# A nanobody at the strand and loop surface of SecB

The nanobody studied here covers a surface of SecB, a preprotein translocase subunit from Bacteroidota, that comprises a β-strand, the partly acidic loop leading into it, a hydrophobic loop near the C-terminus and nearby helical residues. All structures and binding outcomes below are computed, and none comes from an assay.

Target sequence: MENNKNNLESGFKINNLLLLESTFSRVINVTFDNPEVVQNIDVDVNVSVNENTVVVTEEIKYNQTFNEIQEVSAIIKMVGVFEKFGDSELDLENFGNINGAAIIFPYIREHLTNLTSKAGLGLIIIPPFNFTKKEK

Starting nanobody: QVQLAESGGGLVQPGGSLRLSCSASGGGFSISAMGWYRQAPGKQRELVASINLFFGGRTNYADSVKGRFTISRDNVEKRVYLEMNNLKPEDTAVYYCNARVKEDRYWGQGTQVTVSS

This is the structural model for those sequences.
């Protein structure tokens, strides 16, 4: 007898998702539409495992610079608390670095987009990030 | 390391059209902008068009090409196109694809565009 247990998501559930830091600043006159504008996005993921609990802290830093002046700066940090259940065979630290990080990322993306939109910078949409590859 | 591959250059008569294509490999998430620059013999390299991938596809054009050239992006890949219409002899140059990663710029090898009868 087949039974659909996909809703249980065998392995993990999300117990908590919290915003830990949201900082944003811009100068009064931000440079738009200039190819010399330098933009940088840094993603940092830290995973802590205790028994069946996986705590994933994810930070995105956005910086925008023109003529060596930082015109826009944002730091957004969130934490996701995941709990293993059932007979999952997954490496908990690997789950945190890949699956946990990927689950948190869209929330940070939306938060940054919200901040930049309110700041009159238009819609800044961070592109998808591949947490399964350690490029660069 | 970002590698850029250009295509689409060639010889065309005044008033004609060409479409340049550039694809990027490497750099991935960190590529914030792509664009086209050109260099005619004896002149400095100059901006033609750029598209900002973080600003939702905002574009910037040199005044000399506004209304004639259109830069666009592939929705799926790090690829950009330059549609060049109503070409003039002064558009003759080597066209270079460019990608920005943080403070660094990466360049293609260039593709020749010649507008002549």

Numbering is sequential along each chain, rather than by an antibody scheme. Each candidate carries changes to the nanobody's binding loops (CDRs) and is compared with the current lead, the best design up to that point.

## CDR1 and CDR2 at the hydrophobic surface

The first candidate, p.Ser32Thr/p.Phe54Glu, has a much lower predicted affinity than the starting design. No reliable complex emerges. Binder Ser32 originally lies against target Gln39, and Phe54 against the target's Gln39, Ile41 and Pro127. A carboxylate probably suits that largely apolar site poorly, although the threonine may contribute.

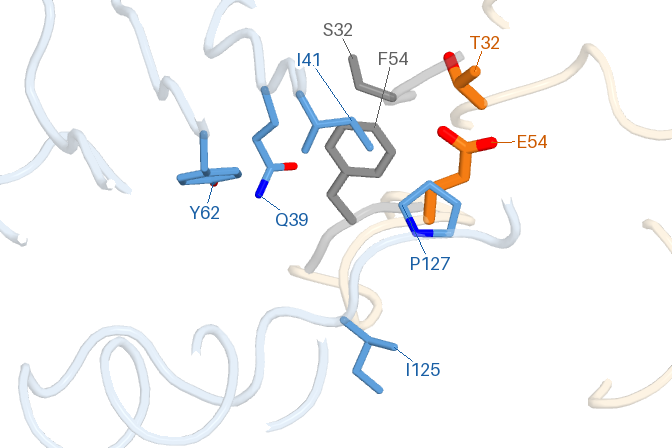
Changes p.Ser32Thr/p.Phe54Glu near target Gln39, Ile41 and Pro127, with old side chains gray, new ones orange and target residues blue. Dashes in these pictures mark polar contacts in a single prediction; the text follows the consensus of the predictions, so the two can differ.

With p.Phe29Val/p.Gly56Asp, the modelled interaction gets stronger, and this candidate becomes the current lead. Binder Phe29 covers the target's Ile41, Val43, Phe105, Ile126, Pro127 and Phe129, whereas valine makes no lasting contact. Aspartate, like glycine, only grazes target Leu123. The gain may come from resettling CDR2: Phe54 adds target Tyr62 and Ile124, while Phe55 exchanges target Gln39 and Gln64 for Thr116.

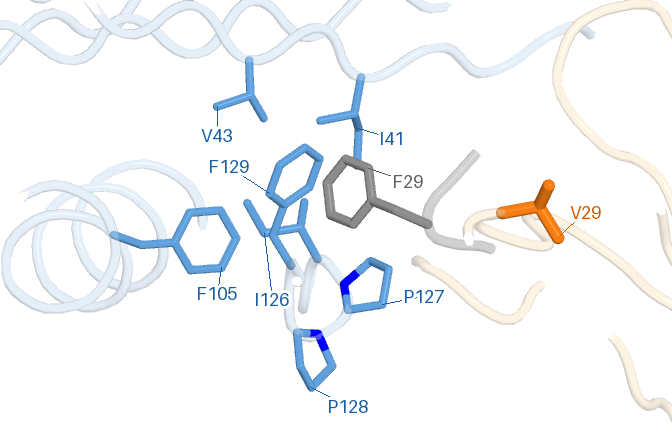
Change p.Phe29Val beside target Ile41, Val43, Phe105, Pro127 and Phe129.

The combination p.Val29Ile/p.Ile31Leu/p.Val101Asp is predicted to be beneficial and takes over as the current lead. The longer isoleucine reaches the target's Ile41, Phe105, Pro127 and Phe129, and binder Ser30 gains hydrogen bonds to target Asn40 and the Ile41 backbone. Binder positions 31 and 101 make no persistent contact before or after. Renewed hydrophobic burial is a plausible explanation, though no change is isolated.

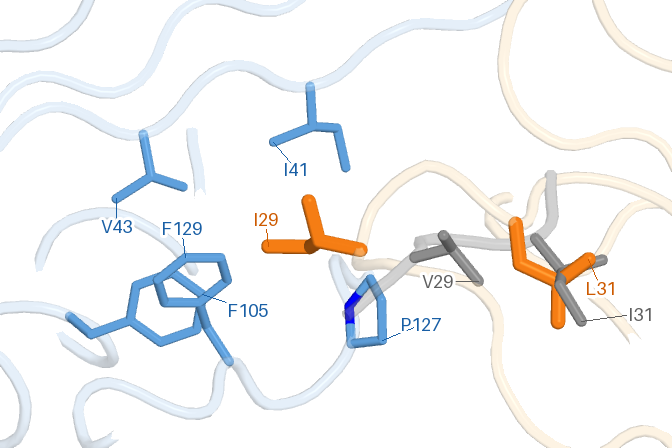
Changes p.Val29Ile/p.Ile31Leu near target Ile41, Phe105, Pro127 and Phe129, with the old binder laid onto the new pose.

For p.Ile29Tyr/p.Phe55Arg, predicted affinity is far lower. The complex cannot be modelled with confidence. In the current lead, Phe55 nestles among the target's Phe32, Thr116 and the stretch from Leu121 to Ile124. Arginine would bring a charge into these mostly apolar surroundings, and tyrosine a hydroxyl into the patch under Ile29, so either could be responsible.

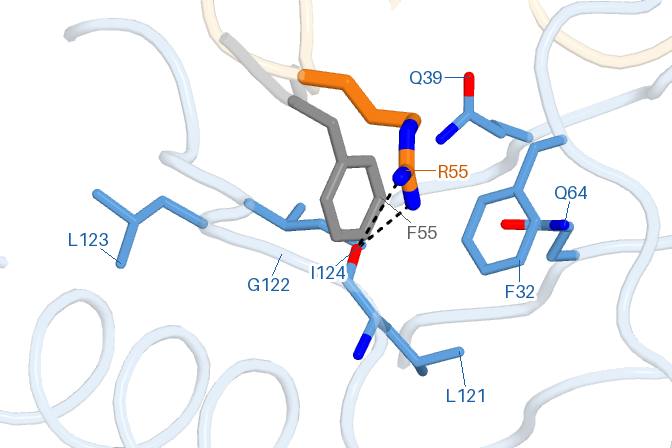
Change p.Phe55Arg with target Phe32, Leu121, Gly122, Leu123 and Ile124.

Introducing p.Ser30Asn/p.Phe54Trp makes the modelled interaction much weaker. Asparagine touches target Pro127 instead of forming the serine's hydrogen bonds. Tryptophan retains the phenylalanine's contacts, including a backbone hydrogen bond with target Ile125, and adds target Asn40. However, binder Ile29 loses the target's Ile41, Phe105 and Pro127, suggesting that the larger residues displace CDR1.

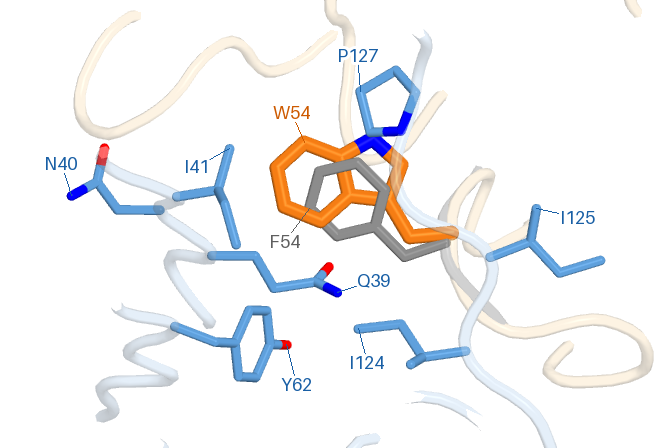
Change p.Phe54Trp among target Gln39, Asn40, Ile41, Tyr62, Ile124 and Pro127.

## CDR3 and the CDR2 contact face

The pair p.Arg100Lys/p.Lys102Ser is predicted to be strongly deleterious. It yields no dependable binding geometry. In the current lead, Arg100 forms a salt bridge with target Glu36, hydrogen-bonds to the target's Pro35 backbone and touches its Val38, while Lys102 rests against target Asn40. Lysine preserves the charge at position 100 and serine removes it at 102, but these contacts do not establish which change matters.

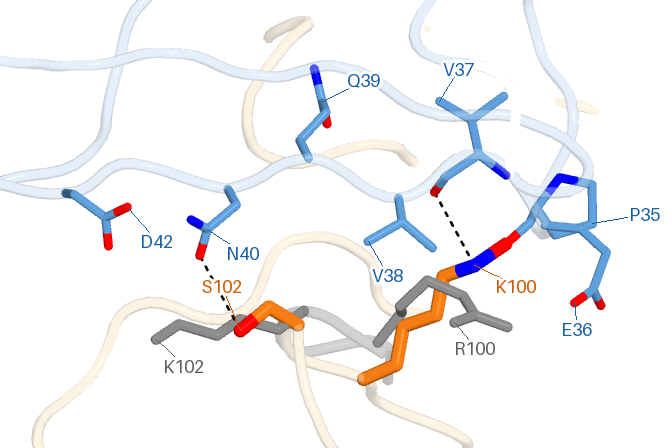
Changes p.Arg100Lys/p.Lys102Ser along target Pro35, Glu36, Val38 and Asn40.

Predicted affinity is much lower with p.Ile29Ser/p.Phe54Glu/p.Arg58Lys. No credible pose is found. Two hydrophobic binder side chains turn polar, and lysine replaces an arginine that lies against target Phe32 and hydrogen-bonds to the target's Leu121 backbone. Both candidates carrying Glu54 lack a reliable pose, consistent with a poor fit for charge there.

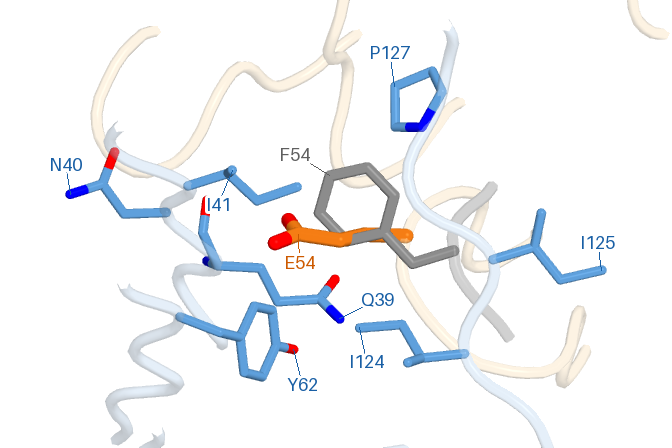
Change p.Phe54Glu near target Ile41, Tyr62, Ile124 and Pro127, with the variant laid onto the earlier design's pose.

Under p.Phe54Trp/p.Lys102Gly, the modelled interaction gets weaker. Tryptophan keeps the phenylalanine's partners, while glycine merely brushes target Val38, Gln39 and Asn40 in place of the lysine's contact with Asn40. Binder Ile29 again loses the target's Ile41, Phe105 and Pro127, this time with Ser30 unchanged, which points toward crowding by the indole.

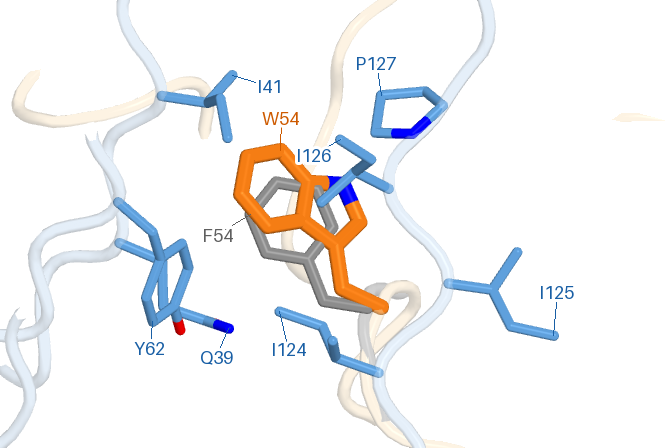
Change p.Phe54Trp with target Gln39, Ile41, Tyr62, Ile124 and Pro127.

The candidate p.Leu53Trp/p.Arg58Glu has a sharply lower predicted affinity. Its placement on SecB is uncertain. Binder Leu53 only skims target Ile125, so no obvious cavity awaits a tryptophan. Glutamate reverses the charge of binder Arg58 and may be unwelcome beside the target's Phe32 ring and Leu121 carbonyl.

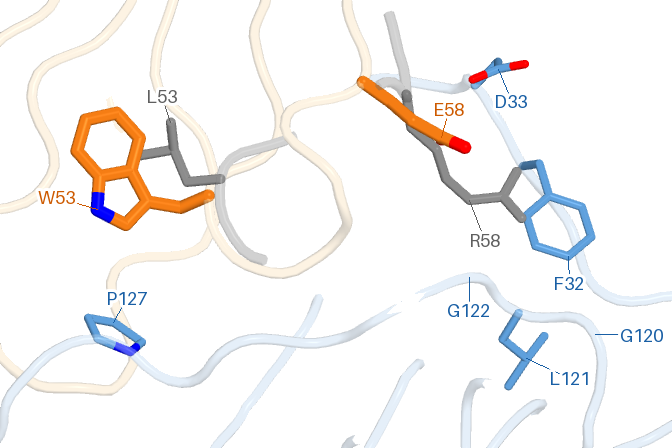
Changes p.Leu53Trp/p.Arg58Glu near target Phe32, Asp33, Leu121 and Pro127.

## The target strand and its flanking loops

Together, p.Ser30Phe/p.Ser32Asp are predicted to be highly deleterious. No trustworthy complex results. Both binder serines sit close to the target strand, Ser30 at Asn40 and Ile41, and Ser32 at Gln39. Phenylalanine has no hydroxyl for hydrogen bonding, and aspartate adds charge, so this edge may prefer small, neutral, polar residues.

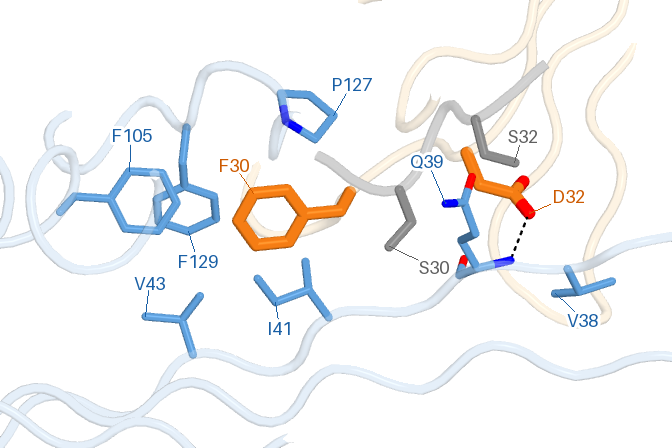
Changes p.Ser30Phe/p.Ser32Asp beside target Val38, Gln39 and Ile41.

With p.Phe54Trp/p.Arg58Tyr, predicted affinity is lower. Both new side chains keep their predecessors' contacts, with tyrosine still meeting target Phe32 and the Leu121 backbone. The losses lie in CDR1, where Ile29 leaves target Ile41 and Phe105, and Ser30 loses its bond to target Asn40. Every Trp54 candidate thus loosens Ile29, strengthening the inference that the indole is too large.

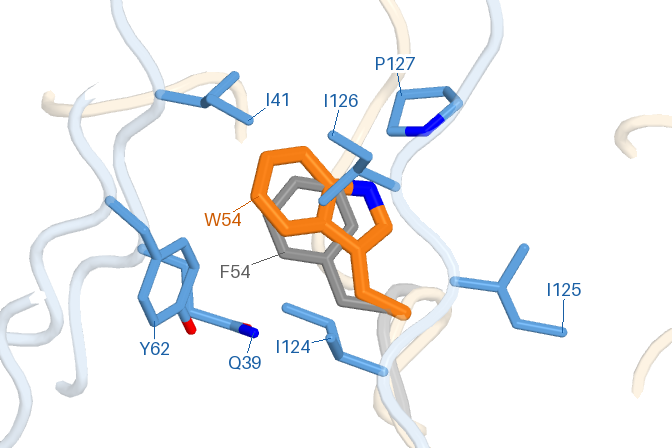
Change p.Phe54Trp amid target Ile41, Tyr62, Ile124, Ile125 and Pro127.

The modelled interaction gets weaker with p.Ser30Gly/p.Arg105Ser. Glycine gives up the serine's hydrogen bonds and scarcely reaches target Gln39. The shorter Ser105 loses the arginine's salt bridge with target Glu36 and its bond to the target's Pro35 backbone. Binder Arg100 also loses target Glu36 and Val38. Polar contacts disappear from both CDR1 and CDR3, and either loss could explain the result.

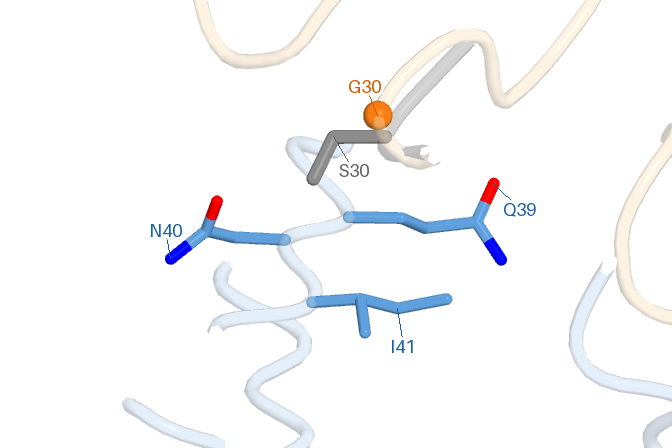
Change p.Ser30Gly next to target Gln39, Asn40 and Ile41.

Combining p.Asn52Leu/p.Leu53Glu/p.Arg105Gly gives a far lower predicted affinity. Leucine trades the asparagine's hydrogen bond to target Gln39 for contact with the target's Phe32, Val37 and Gln39. The backbones of binder Glu53 and Phe54 now bond to that glutamine, but Phe54 loses its backbone pairing with target Ile125. Gly105 is out of contact, and Ser30 loses target Asn40. The new contacts apparently do not compensate for those lost.

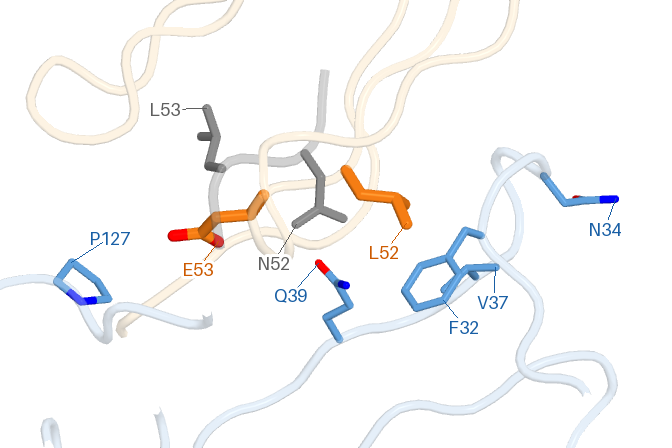
Changes p.Asn52Leu/p.Leu53Glu around target Phe32, Val37 and Gln39.

For p.Ile29Val/p.Asp56Tyr, the modelled interaction gets much weaker. Valine keeps target Pro127 and Phe129 but loses Ile41 and Phe105, and binder Ser30 loses its hydrogen bonds. Tyrosine leans on target Ile125, whereas aspartate only grazes Leu123. Since Val29 also occurs in an earlier lead, its effect may depend on context, and the bulky tyrosine could share responsibility.

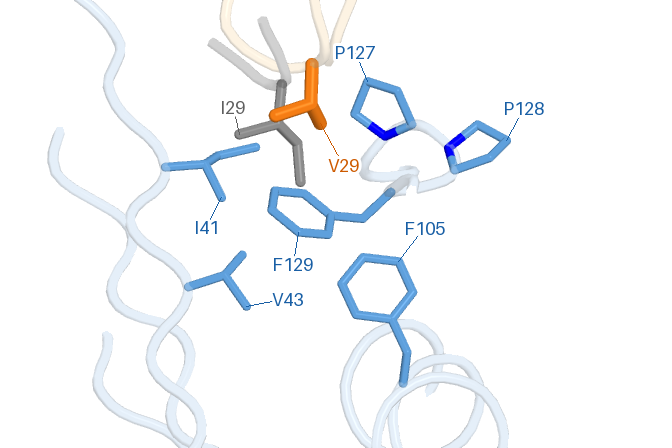
Change p.Ile29Val facing target Ile41, Phe105, Pro127 and Phe129.

With p.Asp56Val/p.Arg100Ala, predicted affinity is higher, and this candidate becomes the current lead. Valine fits against target Leu123 and Ile125 and forms a backbone-to-backbone hydrogen bond with Leu123. Its β-branched side chain favors an extended backbone, which may help this pairing. Binder Ser32 gains a hydrogen bond to target Gln39. Alanine abandons the arginine's contacts, and binder Arg105 swaps its Glu36 salt bridge for a bond to the target's Val37 backbone. Those salt bridges therefore seem dispensable here, and the earlier Lys100 result cannot simply reflect a need for arginine.

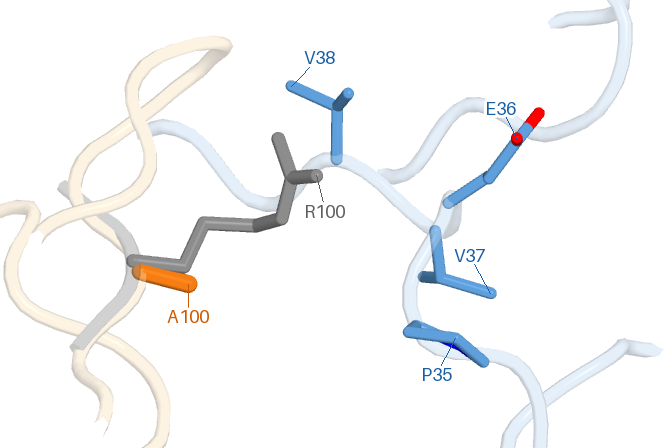
Change p.Arg100Ala opposite target Pro35, Glu36, Val37 and Val38.

The pair p.Leu53Ile/p.Arg58Pro is predicted to be severely deleterious. The nanobody finds no well-defined position. Isoleucine is a conservative replacement at a site that hardly meets target Ile125. Proline is the likelier cause, since it removes the side chain reaching target Phe32 and Leu121 and constrains the backbone near the new Val56 pairing.

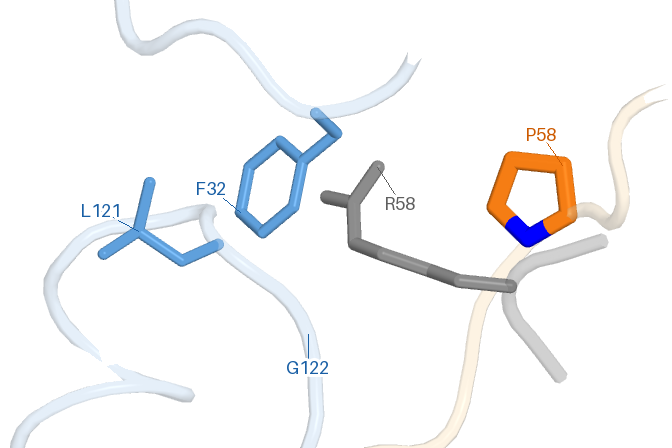
Change p.Arg58Pro near target Phe32, Leu121 and Gly122, with the variant laid onto the earlier design's pose.

Predicted affinity is far lower for p.Phe54Ala/p.Phe55Tyr/p.Arg58Ser. No convincing complex forms in the model. Alanine removes the ring lying among the target's Ile41, Tyr62, Ile124 and Pro127, tyrosine adds a hydroxyl near its hydrophobic loop, and serine is probably too short to reach its Phe32. Their individual effects cannot be separated.

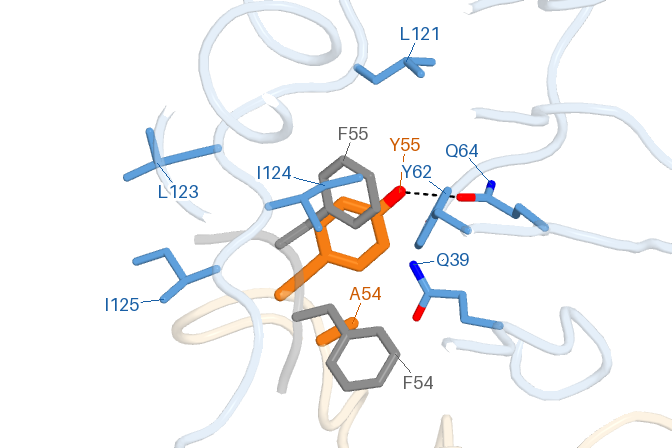
Changes p.Phe54Ala/p.Phe55Tyr with target Gln39, Tyr62, Gln64, Leu123 and Ile124.

## The whole interface

The best design overall carries p.Phe29Ile/p.Ile31Leu/p.Gly56Val/p.Arg100Ala/p.Val101Asp. Its interface is modelled with confidence, and its predicted affinity is much higher than that of the starting nanobody.

Final nanobody: QVQLAESGGGLVQPGGSLRLSCSASGGGISLSAMGWYRQAPGKQRELVASINLFFVGRTNYADSVKGRFTISRDNVEKRVYLEMNNLKPEDTAVYYCNAADKEDRYWGQGTQVTVSS

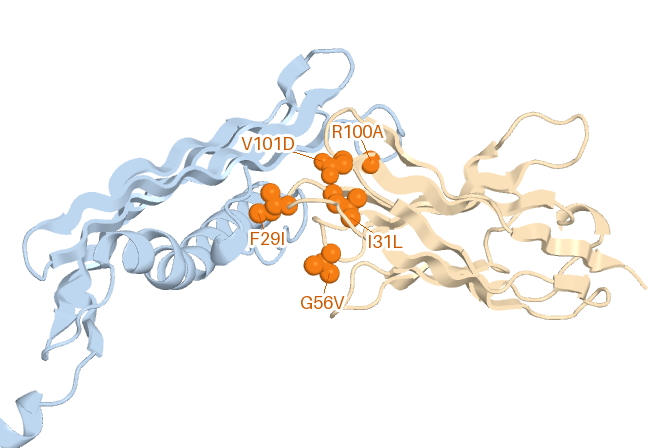
The final complex, with the target pale blue, the binder pale orange and side chains that differ from the start as orange spheres.

The predictions favor a hydrophobic core of binder residues: isoleucine at 29 over target Ile41, Phe105, Pro127 and Phe129, phenylalanines at 54 and 55 on either side of target Ile124, and valine at 56 against target Leu123 and Ile125. Backbone hydrogen bonds from binder positions 54 and 56 secure the same target loop.

Around this core, they favor small polar binder residues, Ser30, Ser32 and Asn52, that hydrogen-bond to the target strand from Gln39 to Ile41. Long binder side chains serve the edges, with Arg58 at target Phe32 and Leu121, Lys102 at target Asn40, and Arg105 at the backbone of target Pro35 and Val37. Salt bridges to target Glu36 appear optional.

Because the changes come in combinations, what to avoid remains an inference. The predictions disfavor charge at binder positions 54 and 55, tryptophan or alanine at 54, polar residues at 29, proline or glutamate at 58, and replacements that strip Ser30 of its hydrogen bonds.